Mutating a minibinder against an archaeal Hsp20 protein

The target was an Hsp20 family protein from a Candidatus Lokiarchaeota archaeon: MTESIKSEEKPSVEKVEENKPRKRVFTPEFCSYTNEEGNGYLMEIELPGVDKDDILLKMNDENIFITGETDVIRYIGSYALCCPIEPKEARAIYKNGLLKIQAPFKEIELNTIDINVE

The starting design was a 73-residue minibinder with three helices: SNNRRAKEIIFFLMQIILEYVVENSDELDEEKFDKIEESLLEELRERVEEEDLEEALKEFKEMIELIYEALFN

This is the structural model for those sequences.
Amino acid sequence: MTESIKSEEKPSVEKVEENKPRKRVFTPEFCSYTNEEGNGYLMEIELPGVDKDDILLKMNDENIFITGETDVIRYIGSYALCCPIEPKEARAIYKNGLLKIQAPFKEIELNTIDINVE
Amino acid sequence: SNNRRAKEIIFFLMQIILEYVVENSDELDEEKFDKIEESLLEELRERVEEEDLEEALKEFKEMIELIYEALFN
Repeated sequence: MTESIKSEEKPSVEKVEENKPRKRVFTPEFCSYTNEEGNGYLMEIELPGVDKDDILLKMNDENIFITGETDVIRYIGSYALCCPIEPKEARAIYKNGLLKIQAPFKEIELNTIDINVE
Repeated sequence: SNNRRAKEIIFFLMQIILEYVVENSDELDEEKFDKIEESLLEELRERVEEEDLEEALKEFKEMIELIYEALFN
């Protein structure tokens, strides 16, 4: 069994983009949990090696979009939330490659009116 | 109007383009990205109710732009 069997241009083919190496793209690990009070999410996104200033985090009431990068890796993730949240109340802290996000669930609007009692 | 169903369709299509990007990151260029985007826009038009379509197209295009900027900025 010899390497010559794979008669490919095995030599220098690997350097396709020598002047502008493209970064590999990965989806970050994502975990979500209901908080202790039961009124929101605690979420964690793993972004090892990413500097805080290179993180883009966007949220709406049902979705999270995240990007980040290192010298060699680009992270892109999009995640749907089962329960809608209030993105204006979200808080995010990044430390040691881990992005922690907490966000309360969106309040349900009840169509109630006051009834006078005589 | 069923805005929730339109959002579900948008999320589904977003996962398709993200999977494509991850699998093809070494050879992906703007022309290839534009082709997949156009295909997904057509899927969105076919799946979303007419009354929700204008808003769904706007939201989908905004999300796609975020991916584009992350890839090619």

The site lay mostly on the target's beta strands. Along binder helix 1, F11 rested on target Y79 and A80, Q15 hydrogen-bonded to the backbone of target S78, L18 lay against target I76 and S78, and V21 met target V25. Along binder helix 3, M63, L66 and I67 gathered around target F65, while A70 and L71 covered target I76.

All structures here were computed, and every effect on binding was a prediction drawn from the modelled interface, with nothing measured. Each design was built from the best one so far, the incumbent, and compared with it.

The first design made two mutations in helix 1, Q to L at position 15 and V to S at position 22. Q15 had its hydrogen bond to target S78, while V22 only grazed target V25 and T27. In the prediction, this variant behaved as a severely compromised binder and was dropped. It could not be placed reliably on the target. Leucine's side chain cannot hydrogen-bond, which suggested a cause, but this design could not separate the two mutations.

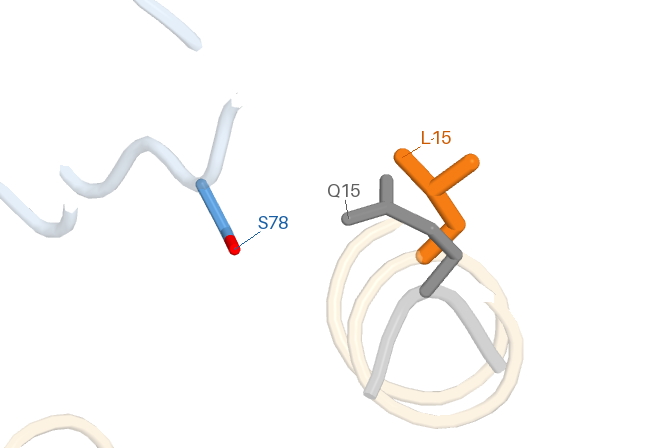
Q to L at position 15 beside target S78, with the old side chain in gray, the new one in orange and target residues in blue. Each close-up shows one of several predicted models, with close polar atoms joined by dashes; only those that persist from model to model count as bonds in the text.

The second design changed E to L at position 59, in helix 3, where the glutamate had brushed target N60. With this mutation, predicted binding improved, and the design became the incumbent. L59 made no lasting contact with the target, but binder V22 now settled against target V25 and F26. The benefit may have come from a shift in how the binder sat, since the contacts at position 59 did not explain it.

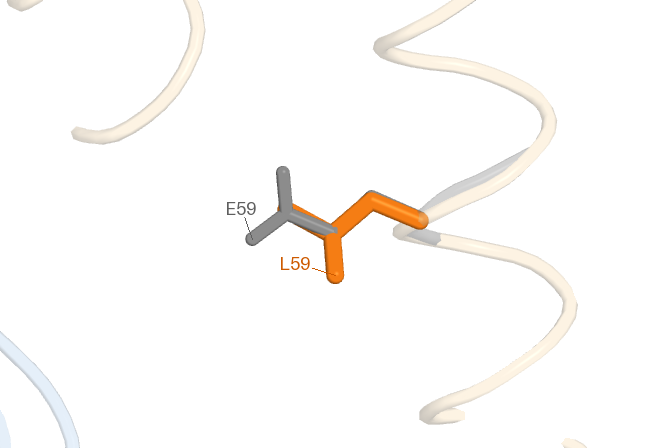
E to L at position 59, with the old binder laid onto the new pose and no target residue near enough to draw.

Next came V to S at position 22 alone, replacing the valine that now lay on target V25 and F26. This variant was predicted to bind about as strongly as the incumbent and was not kept. S22 hydrogen-bonded to the backbone of target V25, and binder L18 picked up target G77, so the new contacts may have offset the lost packing. That made the loss of Q15 the likelier cause of the first design's setback, although the backgrounds differed.

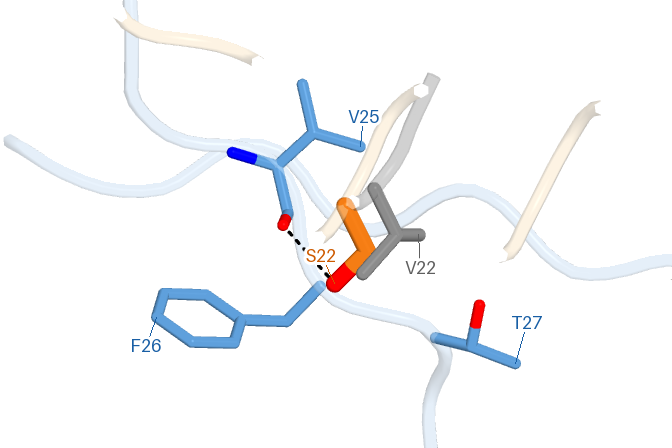
V to S at position 22, with target V25, F26 and T27.

The fourth design combined E to I at position 30, in helix 2, with A to S at position 70, in helix 3. E30 had touched and hydrogen-bonded to target N19. A70 had sat against target T67 and I76, with a hydrogen bond from its backbone to target R74. Computationally, the pair bound less well than the incumbent and was discarded. I30 still met target N19, now bonding backbone to backbone, and binder D29 and L18 gained contact with target N19 and G77 respectively. S70 kept target R74 and I76 but lost T67. A hydroxyl may suit that snug spot poorly, though either mutation could have been responsible.

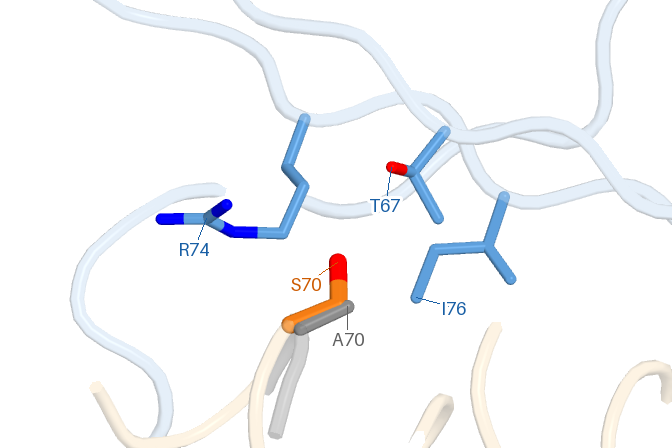
A to S at position 70, with target T67, R74 and I76.

The fifth design changed I to V at position 67, a helix 3 residue leaning on target F65. It behaved as an improved binder in the prediction and became the incumbent, carrying L59 with it. V67 touched the same ring. Valine is one carbon smaller and may have let the helix sit more comfortably, but the contacts showed no clear reason.

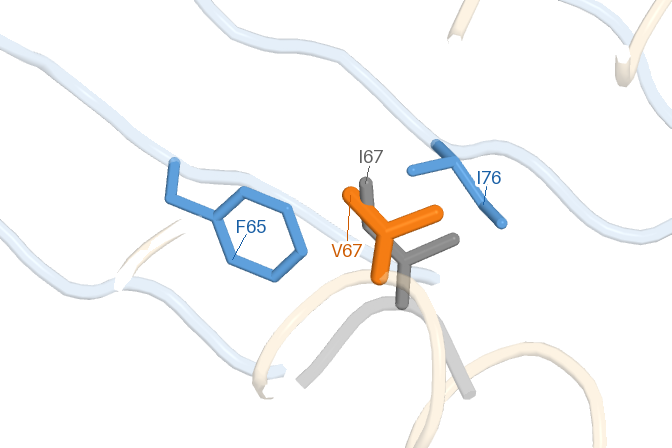
I to V at position 67, with target F65 and I76.

The sixth design changed its neighbor, L to F at position 66, where leucine had lain against target K58 and F65. Predicted binding was greatly weakened, and the leucine stayed. F66 kept those partners and also reached target L56, I66 and T67. Meanwhile binder V67 lost target F65, and binder M63 moved onto it. The larger ring probably disturbed the fit of helix 3, even while touching more of the target.

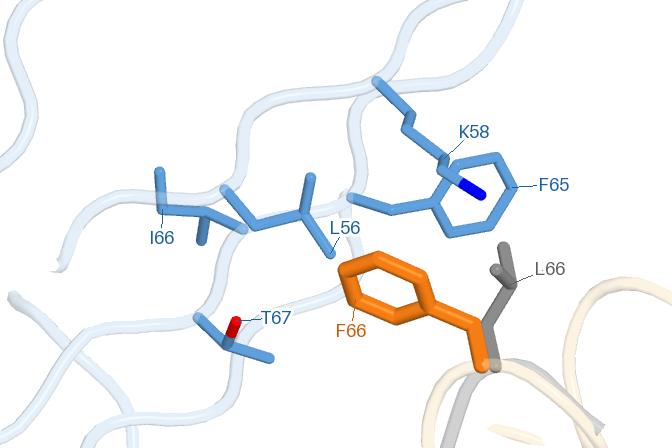
L to F at position 66, with target L56, K58, F65, I66 and T67.

The seventh design paired L to V at position 28 with L to F at position 66. L28, in the loop after helix 1, had no stable partner in the incumbent, while L66 lay on target K58 and F65. This variant was expected to bind far less strongly and was set aside. V28 found no stable partner either. F66 spread out as before, and binder V67 shifted from target F65 to I76 as binder M63 met F65. Given the previous design, the phenylalanine was probably enough to explain the loss.

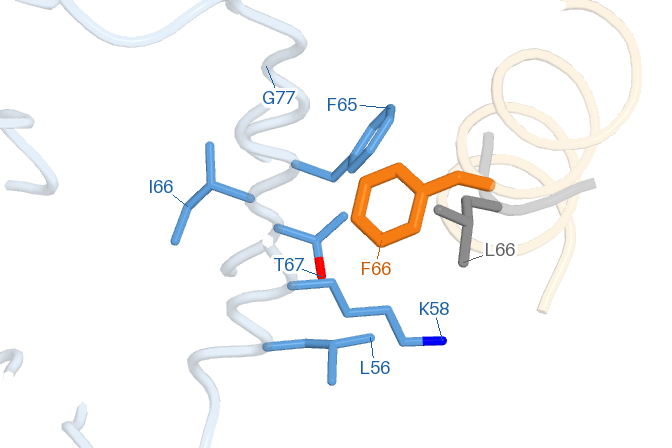
L to F at position 66, with target L56, K58, F65, I66, T67 and G77.

The eighth design made only L to V at position 28, that same unengaged loop residue. Computationally, it bound unfavorably compared with the incumbent and was not kept. The backbone of V28 hydrogen-bonded to target R22, but binder L71 came away from target I76. Valine branches close to the backbone and may have reshaped the loop at the expense of hydrophobic packing elsewhere.

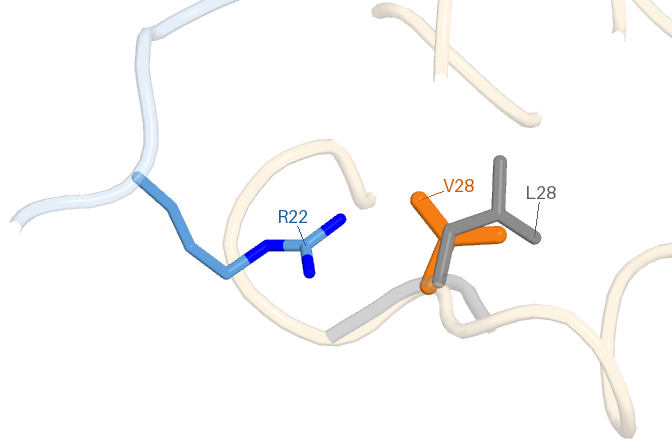
L to V at position 28, with target R22.

The ninth design changed D to T at position 29, another loop residue without a consistent target contact. In the model it behaved as a binder equivalent to the incumbent, which stayed in place. T29 only skimmed target N19 and K20, presumably too lightly to matter.

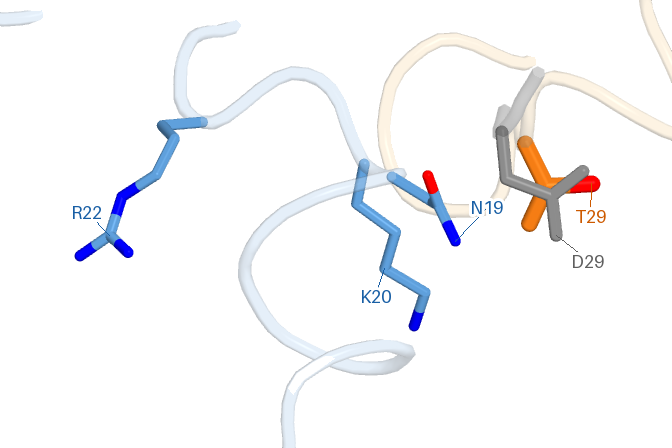
D to T at position 29, with target N19, K20 and R22.

The tenth design changed A to D at position 70, where alanine nestled against target T67 and I76 and bonded through its backbone to target R74. With aspartate introduced, predicted binding fell sharply, and the design was rejected. No dependable bound arrangement emerged. A nearby arginine might seem to invite an acid, but that bond had not involved the side chain. Pressing a charge against target I76, in space that had held a methyl group, was probably costly.

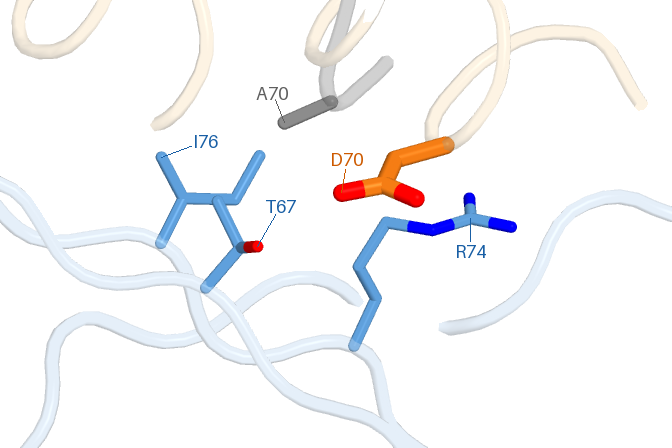
A to D at position 70, with target T67, R74 and I76.

The eleventh design made L to Y at position 18 and V to Y at position 22, both in helix 1. L18 had covered target I76, G77 and S78, and V22 had rested on target V25 and F26. This variant was predicted to bind much less strongly and was dropped. Its position on the target was uncertain. The tyrosines may have been too bulky to fit between helix and strands, though their separate effects were unknown.

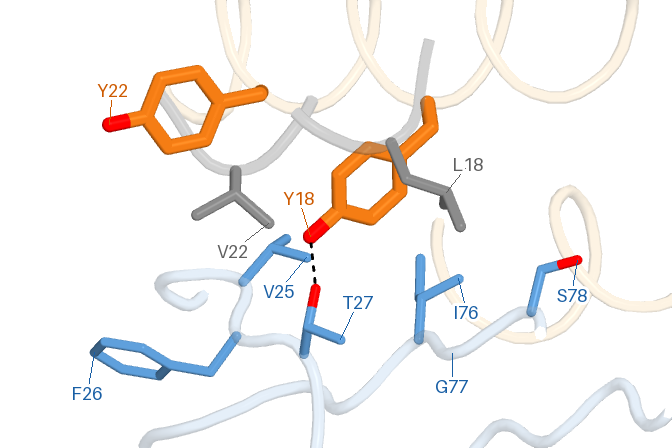
L to Y at position 18 and V to Y at position 22, with target V25, F26, T27, I76, G77 and S78.

The twelfth design combined L to W at position 66 with A to G at position 70. In helix 3, L66 had touched target K58 and F65, and A70 had touched target T67, R74 and I76. Computationally, the pair bound less favorably than the incumbent and went no further. W66 kept the leucine's partners, while G70 retained only the backbone bond to target R74. Glycine removes a methyl group and tends to loosen helices, a plausible cause, but the tryptophan's bulk may also have contributed.

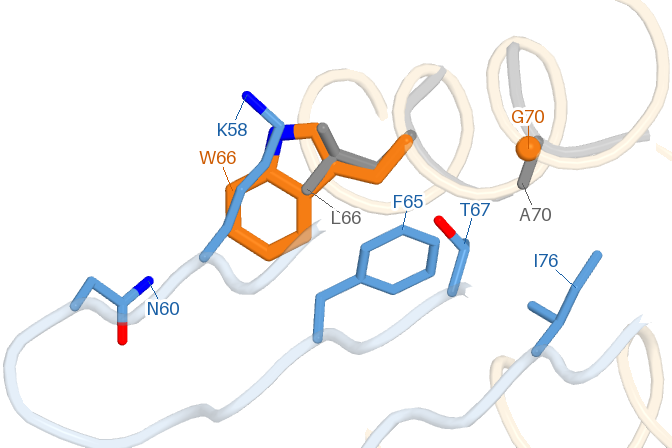
L to W at position 66 and A to G at position 70, with target K58, N60, F65, T67 and I76.

The thirteenth design changed V to F at position 22, the helix 1 contact with target V25 and F26. It was modelled as a badly compromised binder, so the valine remained. The binder had no well-defined placement on the target. Since serine had been tolerated here and the design with tyrosine had also fared poorly, the likely limit was size.

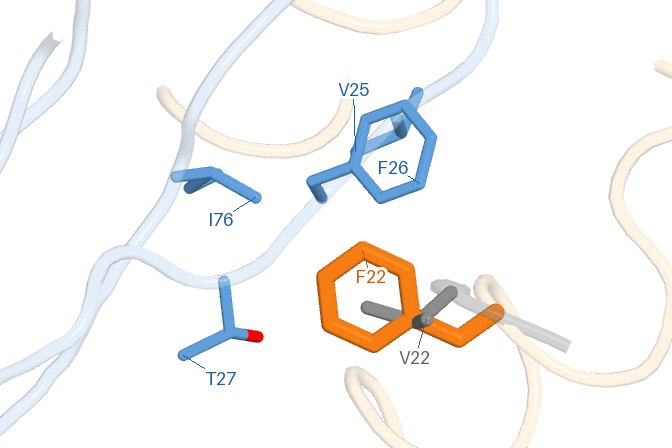
V to F at position 22, with target V25, F26, T27 and I76.

The fourteenth design made F to D at position 11, in helix 1, and D to T at position 29, in the loop. F11 had lain on target Y79 and A80, while D29 had no regular partner. With both introduced, predicted binding improved, and this became the incumbent. D11 touched only target A80, and T29 grazed target K20. The threonine alone had made little difference, which pointed to D11 or to the combination. An aspartate may suit this edge of the site better than a large hydrophobic ring, but the contacts did not show why.

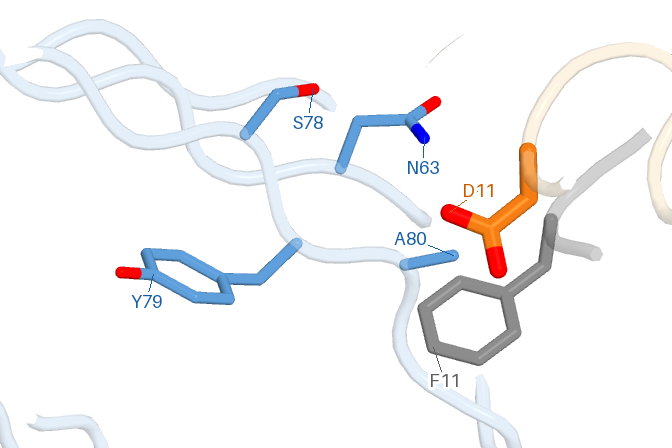
F to D at position 11, with target N63, S78, Y79 and A80.

The fifteenth design brought L to F at position 66 into the new incumbent, where leucine still met target K58 and F65. This variant was predicted to bind less strongly and was not kept, though the penalty was smaller than before. F66 added target I66 and T67, and binder M63 again replaced V67 on target F65. The recurring swap supported the idea that a ring here unsettled helix 3.

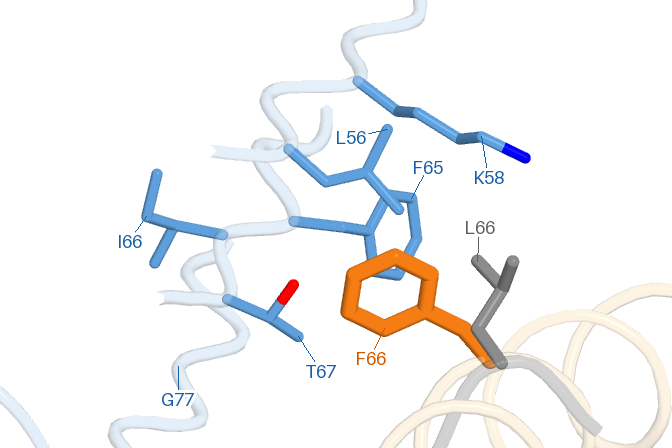
L to F at position 66, with target L56, K58, F65, I66, T67 and G77.

The sixteenth design changed M to F at position 63, in helix 3, where the methionine by now only brushed target N63 and S78. Computationally, it bound comparably to the incumbent, which was retained. F63 pressed against target F65 and S78, and binder M14 and L59 also reached F65. However, binder L66 moved from target F65 to L56, binder V67 lost F65, and binder F72 lost target K20. The gains and losses apparently cancelled.

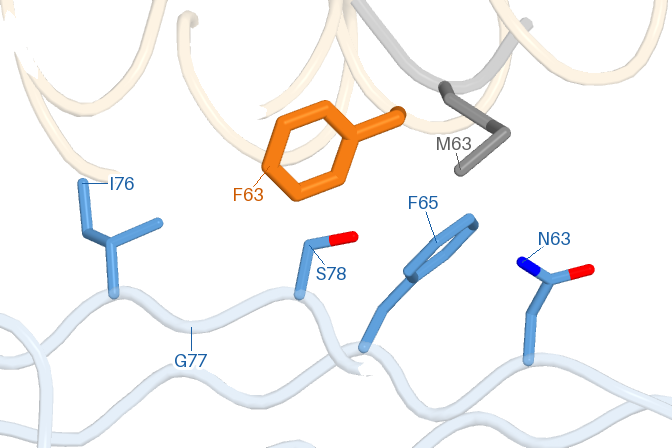
M to F at position 63, with target N63, F65, I76, G77 and S78.

The best design overall was the fourteenth, carrying F to D at position 11, D to T at position 29, E to L at position 59 and I to V at position 67. It was predicted to bind far better than the starting design, with a confidently modelled interface.

Its sequence was: SNNRRAKEIIDFLMQIILEYVVENSDELTEEKFDKIEESLLEELRERVEEEDLEEALKLFKEMIELVYEALFN

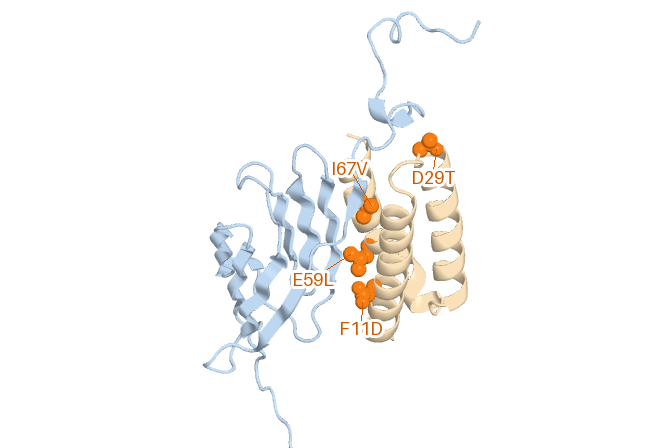
The whole final complex, with the target in pale blue, the binder in pale orange and the side chains that differ from the start as orange spheres.

For this target, the predictions favored compact hydrophobic side chains laid against the strands. On binder helix 3, that meant leucine at 66 and valine at 67 around target F65, with alanine at 70 and leucine at 71 on target I76. On helix 1, it meant leucine at 18 over target I76 and S78, valines at 21 and 22 on target V25, and probably glutamine at 15 for its bond to the backbone of target S78. Serine also served at 22. At the edges of the final interface, binder K7 formed a salt bridge with target E62, binder S25 bonded to the backbone of target V25, and binder L28 and F72 met the target loop around P21. Of those four, only position 28 was varied, and leucine was preferred to valine.

The predictions also favored leucine at binder position 59, away from any steady contact, and aspartate at 11 together with threonine at 29. They tolerated phenylalanine at 63 but disfavored it at 22 and 66, as they did aspartate at 70. Designs with leucine at 15, tyrosine at 18 and 22, tryptophan at 66, isoleucine at 30, or serine or glycine at 70 also fell behind, though those mutations came only in pairs. In the middle of this site, the predictions favored a close fit over a larger side chain that touched more.